A lone tryptophan sits in a loop on the face of this target, an acyl carrier protein from the Bacteroidota/Chlorobiota group. Around it lie arginines, aspartates and a few nonpolar side chains. The binder is a nanobody, and both chains are numbered sequentially, without an antibody numbering scheme.

Target: MEDKFIDALKEALEMEDQEINFDDNFRDYDTWDSLSRLSLIAVLDSEFDVQIEDAKFAKLITVRDLYNAVVPTE

Starting nanobody: QVQLQESGGGLVQAGGSLRLSCAASGSKFSDSILTWYRQAPGKQREWVATMEGDGDTDYASSVEGRFTLSRDNAKNTVYLQMNSLKPEDTAVYYCNLDEDDHDYWGQGTQVTVSS

The two are predicted to dock like this:
Amino acid sequence: MEDKFIDALKEALEMEDQEINFDDNFRDYDTWDSLSRLSLIAVLDSEFDVQIEDAKFAKLITVRDLYNAVVPTE
Amino acid sequence: QVQLQESGGGLVQAGGSLRLSCAASGSKFSDSILTWYRQAPGKQREWVATMEGDGDTDYASSVEGRFTLSRDNAKNTVYLQMNSLKPEDTAVYYCNLDEDDHDYWGQGTQVTVSS
Repeated sequence: MEDKFIDALKEALEMEDQEINFDDNFRDYDTWDSLSRLSLIAVLDSEFDVQIEDAKFAKLITVRDLYNAVVPTE
Repeated sequence: QVQLQESGGGLVQAGGSLRLSCAASGSKFSDSILTWYRQAPGKQREWVATMEGDGDTDYASSVEGRFTLSRDNAKNTVYLQMNSLKPEDTAVYYCNLDEDDHDYWGQGTQVTVSS
């Protein structure tokens, strides 16, 4: 599940050649912009069937925060 | 073009208060989400508080009860009232405006809380 999430994130942010660390702030990535944000939202919807509300999305800081919002623990 | 300007930062003693402002041009807060973040040197950026377009607010647990968001739609400005400040609140505070999935950032305003 983590590998699938990381691959999806790399695709959305065009970071396939880069390492993503769960403690990174995803808004600080060089490729972060309005288009990559839209791509991320689309990828999370299509691959994980998750729609994150904008207000909840604003609270997410790290890649780990984003992962926990996409793959909730039961 | 949307532009954001933070102001109101400064040096204050612990237990003191400051009011930060985030003024927007080229956008209306009623259609947007405004979020305050902060970042201390060498630390991860932290979510502080968010105001939605309908006026709903939410706060990080570390600031809840001490910080209050308010907004003046006529001036297109959101305020962050910071009370009972602690040295741990020392950081550069950034406002972010999310309008139609476009992120806009201000340059930040320094808040320093001395013990």

Every structure and outcome here comes from computational prediction, and none from an assay.

At the start, the binder's CDR3 loop lies against the target's Trp32, Ser34, Arg37 and Leu38. CDR1 and CDR2 meet the target helix running from Asp54 to Lys59, and the framework adds contacts on either side. All swaps are in the binder, and each candidate is built on the best design so far.

## Candidate 1: positions 102 and 103

The swaps are His102Tyr and Asp103Trp, in CDR3. His102 hydrogen-bonds to target Ser34, while Asp103 hydrogen-bonds to target Trp32 and forms a salt bridge with Arg37. The predicted affinity, set against the starting design, comes out behind. No reliable complex emerges, so the new contacts are unknown. Replacing a well-partnered carboxylate with a bulky ring is a plausible cause.

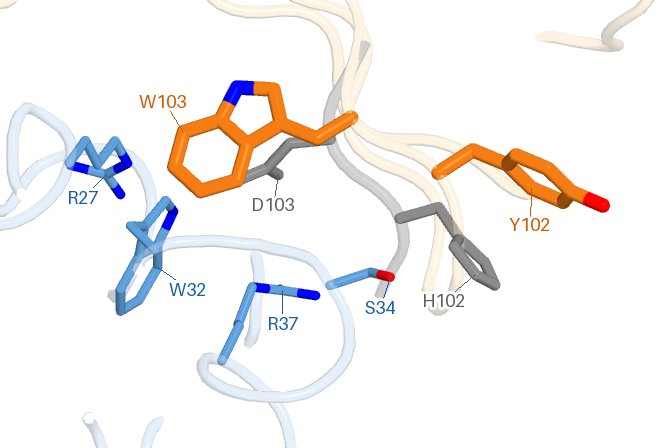
Asp103Trp and His102Tyr near target Arg27, Trp32, Ser34 and Arg37, with old side chains gray, new ones orange and target residues blue. Only one of the repeated predictions is pictured each time, with dashes for its possible hydrogen bonds; only those that persist from model to model count as bonds in the text.

## Candidate 2: positions 33 and 103

Ile33Leu changes a CDR1 residue resting against target Asp54, and Asp103Glu lengthens the acid that meets target Trp32 and Arg37. Versus the starting design, this variant is predicted to be the stronger binder, and both swaps are kept.

Leu33 touches target Ala55 as well as Asp54. Glu103 keeps the bond to Trp32, trades Arg37 for Arg27, and adds a hydrogen bond from its backbone to Ser34. The binder's Asp101 also loses its bridge to Arg37. Either glutamate's reach or leucine's broader contact could explain the gain.

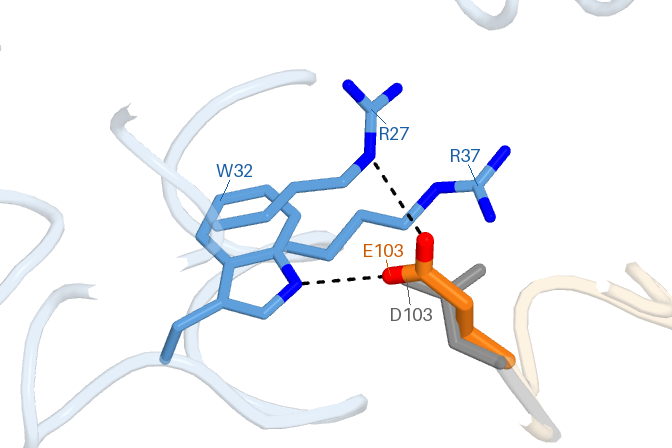
Asp103Glu with target Arg27, Trp32 and Arg37.

## Candidate 3: positions 50, 98, 102 and 103

Here we have Thr50Asp, Asp98Asn, His102Asp and Glu103Val. Thr50 grazes target Ala58, Asp98 pairs with target Arg37, His102 lies against target Ser34, and Glu103 holds the contacts just described. The predicted result is a large setback. The complex cannot be placed with confidence. Removing both acids that pair with target arginines may be responsible, though four swaps share the blame.

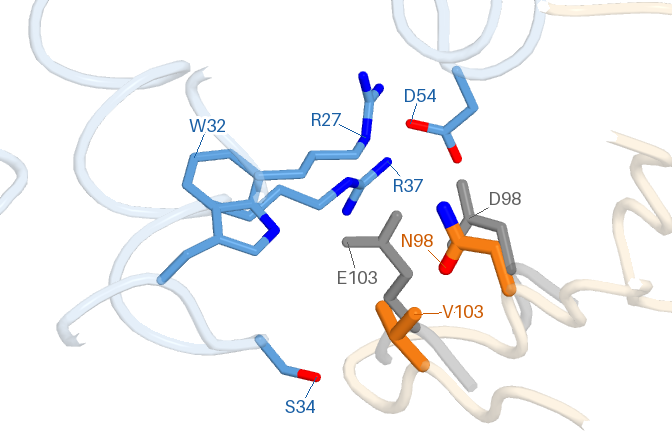
Glu103Val and Asp98Asn with target Arg27, Trp32, Ser34, Arg37 and Asp54.

## Candidate 4: positions 101 and 103

Asp101Arg reverses a charge touching target Leu38, and Glu103Tyr replaces the partner of target Arg27 and Trp32. The computed affinity comes out behind the best design so far. Arg101 still touches Leu38. Tyr103 lies against the target's Trp32, Ser34 and Arg37 but makes none of glutamate's polar bonds, which suggests that surface contact is a poor substitute here.

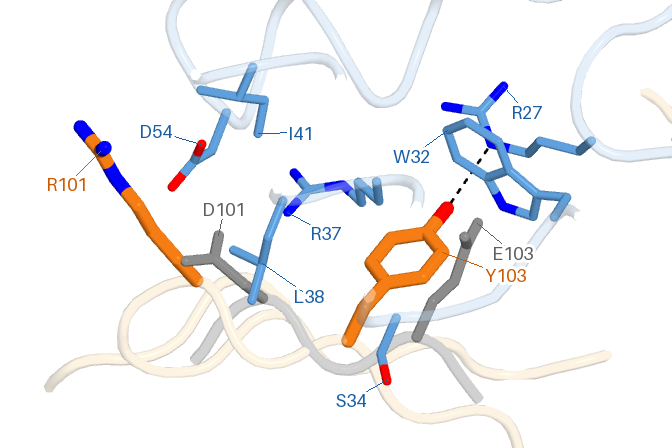
Glu103Tyr and Asp101Arg with target Arg27, Trp32, Ser34, Arg37, Leu38 and Asp54.

## Candidate 5: positions 54 and 98

The swaps are Asp54Phe, at a CDR2 position with no steady contact, and Asp98Trp. Asp98 bridges to target Arg37 but sits close to the like charge of target Asp54. Versus the best design so far, this variant is predicted to bind more strongly, and both swaps carry forward.

Trp98 spreads across the target's Arg37, Leu38 and Asp54 and hydrogen-bonds to that aspartate. Glu103 now pairs with both target arginines, while Phe54 makes no steady contact. Exchanging repulsion for a broad ring with a hydrogen-bond donor is the likeliest explanation, although that swap is not tested alone.

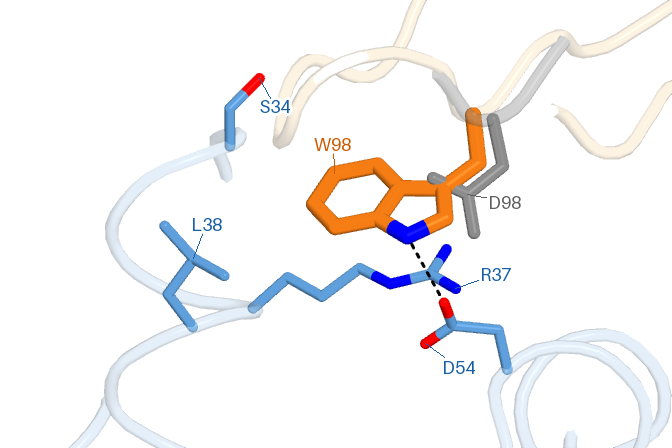
Asp98Trp with target Ser34, Arg37, Leu38 and Asp54.

## Candidate 6: positions 33, 35, 101 and 103

This candidate combines Leu33Tyr, Thr35Val, Asp101Glu and Glu103Ala. The first three old residues touch the target at Asp54 and Ala55, at Ala58 (lightly), and at Leu38, respectively, while Glu103 holds both arginines and Trp32. In prediction, this is a major setback. No dependable binding arrangement appears. Alanine cannot make glutamate's side-chain bonds, so it is the leading suspect.

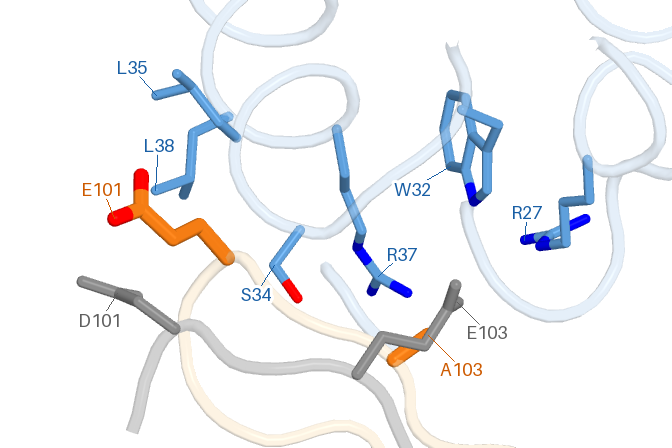
Glu103Ala and Asp101Glu, laid onto the earlier design's pose, with target Arg27, Trp32, Ser34, Arg37 and Leu38.

## Candidate 7: positions 52 and 58

Glu52Arg and Asp58Gly alter CDR2, where Glu52 brushes target Ala55 and Asp58 forms a salt bridge with target Lys59. The predicted affinity falls far behind the best design so far. The binder's placement becomes uncertain. Lys59 loses its acidic partner and a positive charge arrives nearby, and either change could hurt.

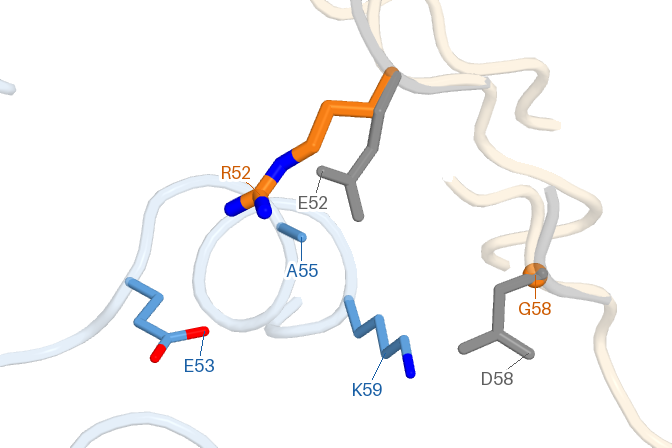
Glu52Arg and Asp58Gly, laid onto the earlier design's pose, with target Glu53, Ala55 and Lys59.

## Candidate 8: positions 58 and 103

Asp58Tyr replaces the partner of target Lys59, and Glu103Ile replaces that of target Arg27, Trp32 and Arg37. This variant is expected to be a much weaker binder than the best design so far. Again there is no trustworthy complex to inspect. Neither new side chain can form a salt bridge, which probably costs the interface two separate anchors.

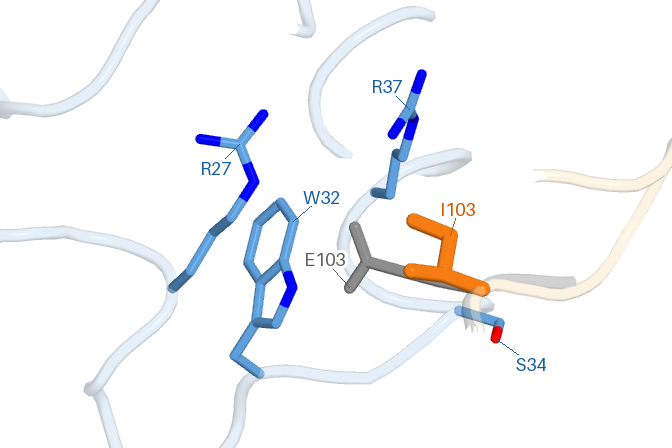
Glu103Ile, laid onto the earlier design's pose, with target Arg27, Trp32, Ser34 and Arg37.

## Candidate 9: positions 33, 52, 98 and 101

Consider Leu33Pro, Glu52Asp, Trp98Ile and Asp101Glu. Leu33 and Glu52 sit at the target's Asp54–Ala55 patch, Trp98 covers target Arg37, Leu38 and Asp54, and Asp101 touches Leu38. The computed verdict is a setback.

The two acids keep their contacts, but Pro33 only skims Asp54 and Ile98 reaches only Arg37. Glu103 also loses its bridge to Arg37. The smaller side chains at 33 and 98 seem to cover too little of the target.

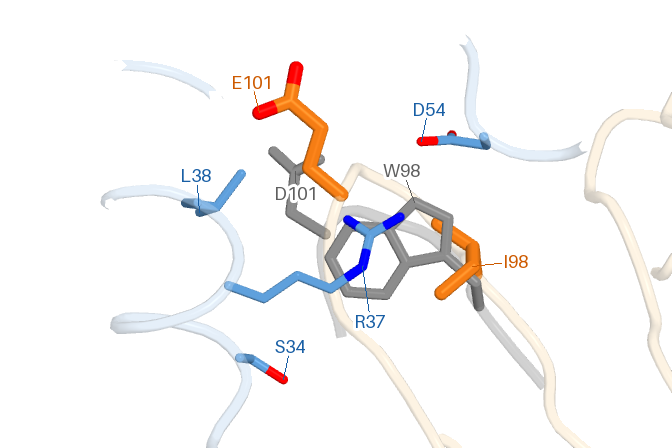
Trp98Ile and Asp101Glu with target Ser34, Arg37, Leu38 and Asp54.

## Candidate 10: positions 33 and 52

Leu33Asp changes the residue lying against target Asp54 and Ala55, and Glu52Phe changes one that brushes Ala55. The modelled affinity comes out far behind the best design so far. Phe52 makes firmer contact with Ala55, but Asp33 keeps only a faint touch on Asp54. An acid facing an acid, in place of a nonpolar contact, may explain the loss.

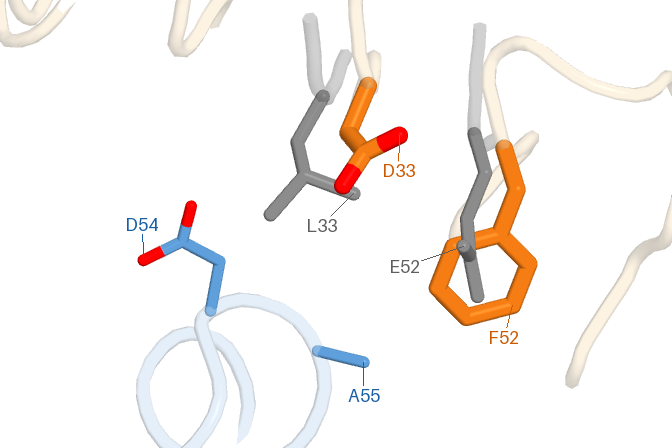
Leu33Asp and Glu52Phe with target Asp54 and Ala55.

## Candidate 11: positions 33 and 98

Leu33His and Trp98Tyr replace two residues that meet target Asp54, with Leu33 also touching Ala55 and Trp98 also touching Arg37 and Leu38. Versus the best design so far, this variant is predicted to be the weaker binder. His33 retains leucine's contacts, whereas Tyr98 loses Leu38 and the hydrogen bond to Asp54. Tyrosine may lack the indole's breadth and donor position.

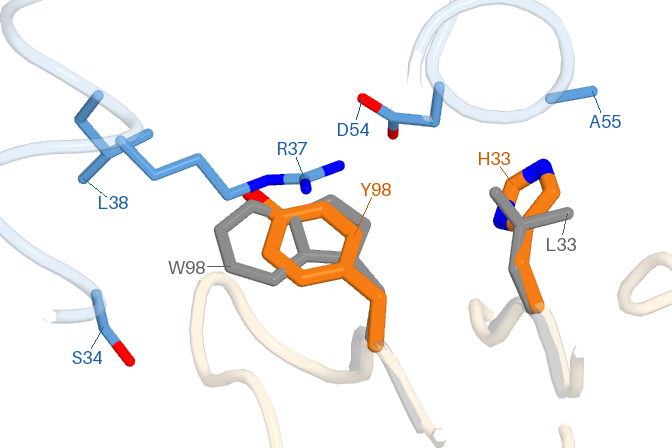
Trp98Tyr and Leu33His with target Ser34, Arg37, Leu38, Asp54 and Ala55.

## Candidate 12: positions 99 to 102

Glu99Asp, Asp100Gly, Asp101Ile and His102Gly rewrite the tip of CDR3. Positions 99 and 100 have no steady contact, Asp101 touches target Leu38, and His102 by now only grazes target Ser34. The prediction is an improvement, and all four swaps are kept.

Gly100, Ile101 and Gly102 make only glancing contacts around Ser34 and Leu38, which do not explain the gain. Less negative charge near an acidic target, or a more flexible loop, might contribute.

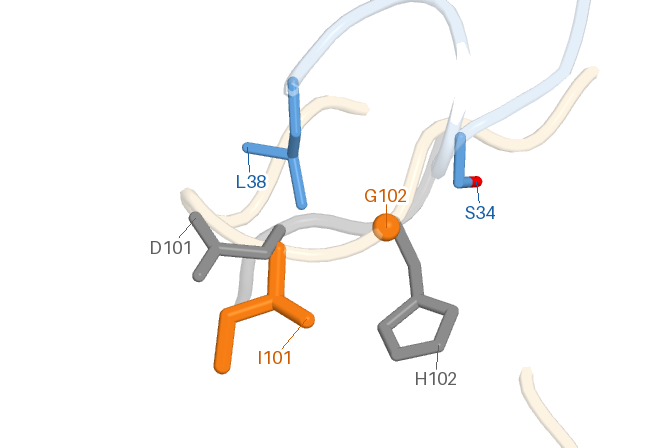
Asp101Ile and His102Gly with target Ser34 and Leu38.

## Candidate 13: positions 98 and 102

Trp98Asp restores the original acid over target Arg37, Leu38 and Asp54, and Gly102Tyr adds a ring where glycine skims target Ser34. The predicted affinity comes out behind the best design so far.

Tyr102 settles against Ser34. Asp98 regains its bridge to Arg37, but Glu103 loses its own, and the repulsion with target Asp54 returns. The two binder acids may compete for one arginine.

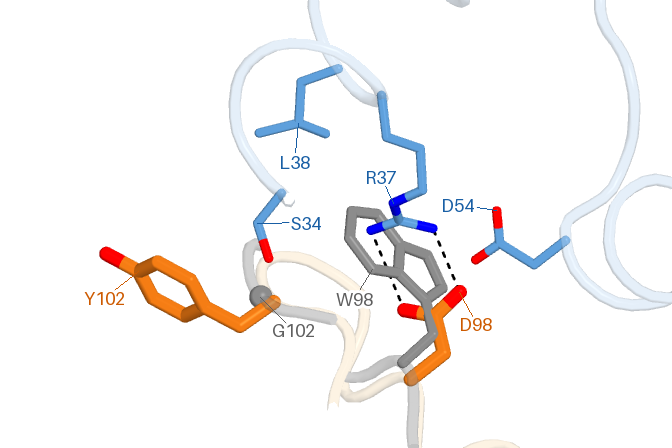
Trp98Asp and Gly102Tyr with target Ser34, Arg37, Leu38 and Asp54.

## Candidate 14: positions 29 and 53

Phe29Ile in CDR1 and Gly53Ser in CDR2 change residues with no steady target contact. Versus the best design so far, this variant is predicted to bind more strongly, and both swaps stay. Neither new residue engages the target, so contacts offer no explanation. An effect on loop shape is possible.

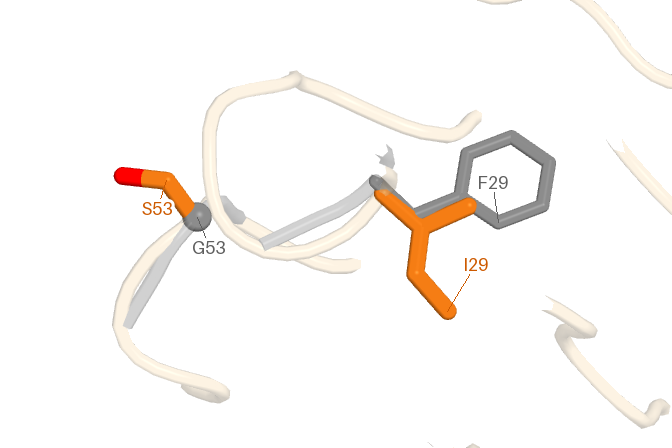
Phe29Ile and Gly53Ser, with no target residue close enough to be drawn.

## Candidate 15: positions 28 and 98

Lys28Asp changes a CDR1 residue away from the interface, and Trp98Phe changes the ring covering target Arg37, Leu38 and Asp54. The computed outcome is a setback. Asp28 makes no steady contact, while Phe98, like tyrosine before it, misses Leu38 and the hydrogen bond to Asp54. This again points toward the indole, though the charge reversal may also matter.

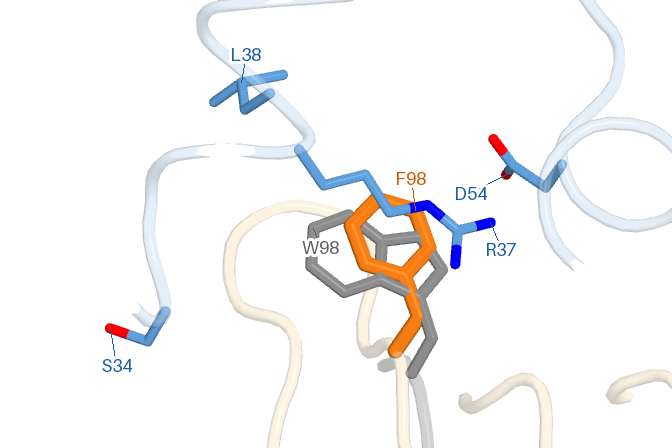
Trp98Phe with target Ser34, Arg37, Leu38 and Asp54.

## Candidate 16: positions 35 and 50

Thr35Trp and Thr50Ile enlarge two residues that lightly touch target Ala58. The predicted affinity falls far behind the best design so far. Trp35 presses against Ala58 and Ile50 against target Lys59, but the framework's Gln44 loses its contacts with target Asn25 and Ile61. The added bulk may push the neighbouring surfaces apart.

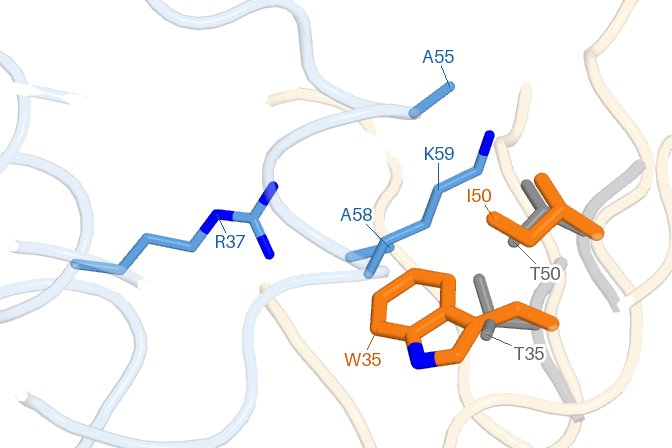
Thr50Ile and Thr35Trp with target Arg37, Ala55, Ala58 and Lys59.

## What the predictions favor

The best design overall is candidate 14, which includes the swaps from candidates 2, 5 and 12. It is predicted to bind far better than the start, with moderate confidence in the modelled interface.

Final nanobody: QVQLQESGGGLVQAGGSLRLSCAASGSKISDSLLTWYRQAPGKQREWVATMESFGDTDYASSVEGRFTLSRDNAKNTVYLQMNSLKPEDTAVYYCNLWDGIGEYWGQGTQVTVSS

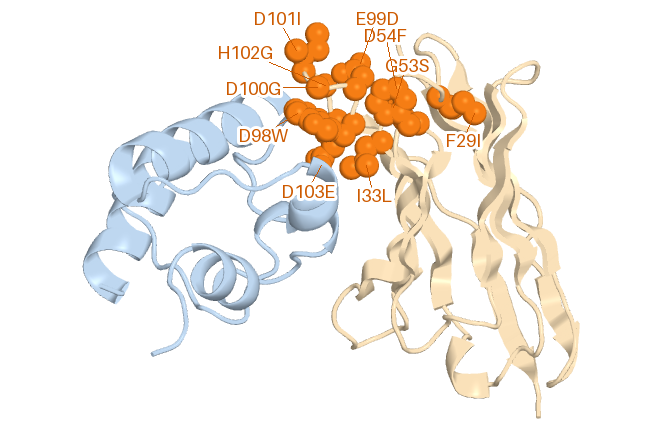
The final complex, with the target pale blue, the binder pale orange and side chains that differ from the start as orange spheres.

The predictions favor glutamate at binder position 103, where it reaches the target's Arg27, Arg37 and Trp32. At 98 they favor tryptophan, which covers target Arg37 and Leu38 and hydrogen-bonds to Asp54. They also favor leucine at 33, against target Asp54 and Ala55, and aspartate at 58, opposite target Lys59. Since swaps always came in groups, each preference is an inference.

The binder's framework carries the rest and was never varied. Tyr37 meets target Ala58 and Ile61, Gln44 bonds to target Asp23 and Asn25, Arg45 pairs with target Asp28, Trp47 lies against target Lys59, and Trp105 lies against target Arg27.

The predictions argue against uncharged side chains at 58 or 103, acids facing target Asp54, smaller substitutes for Trp98, and added bulk at 35 and 50 together.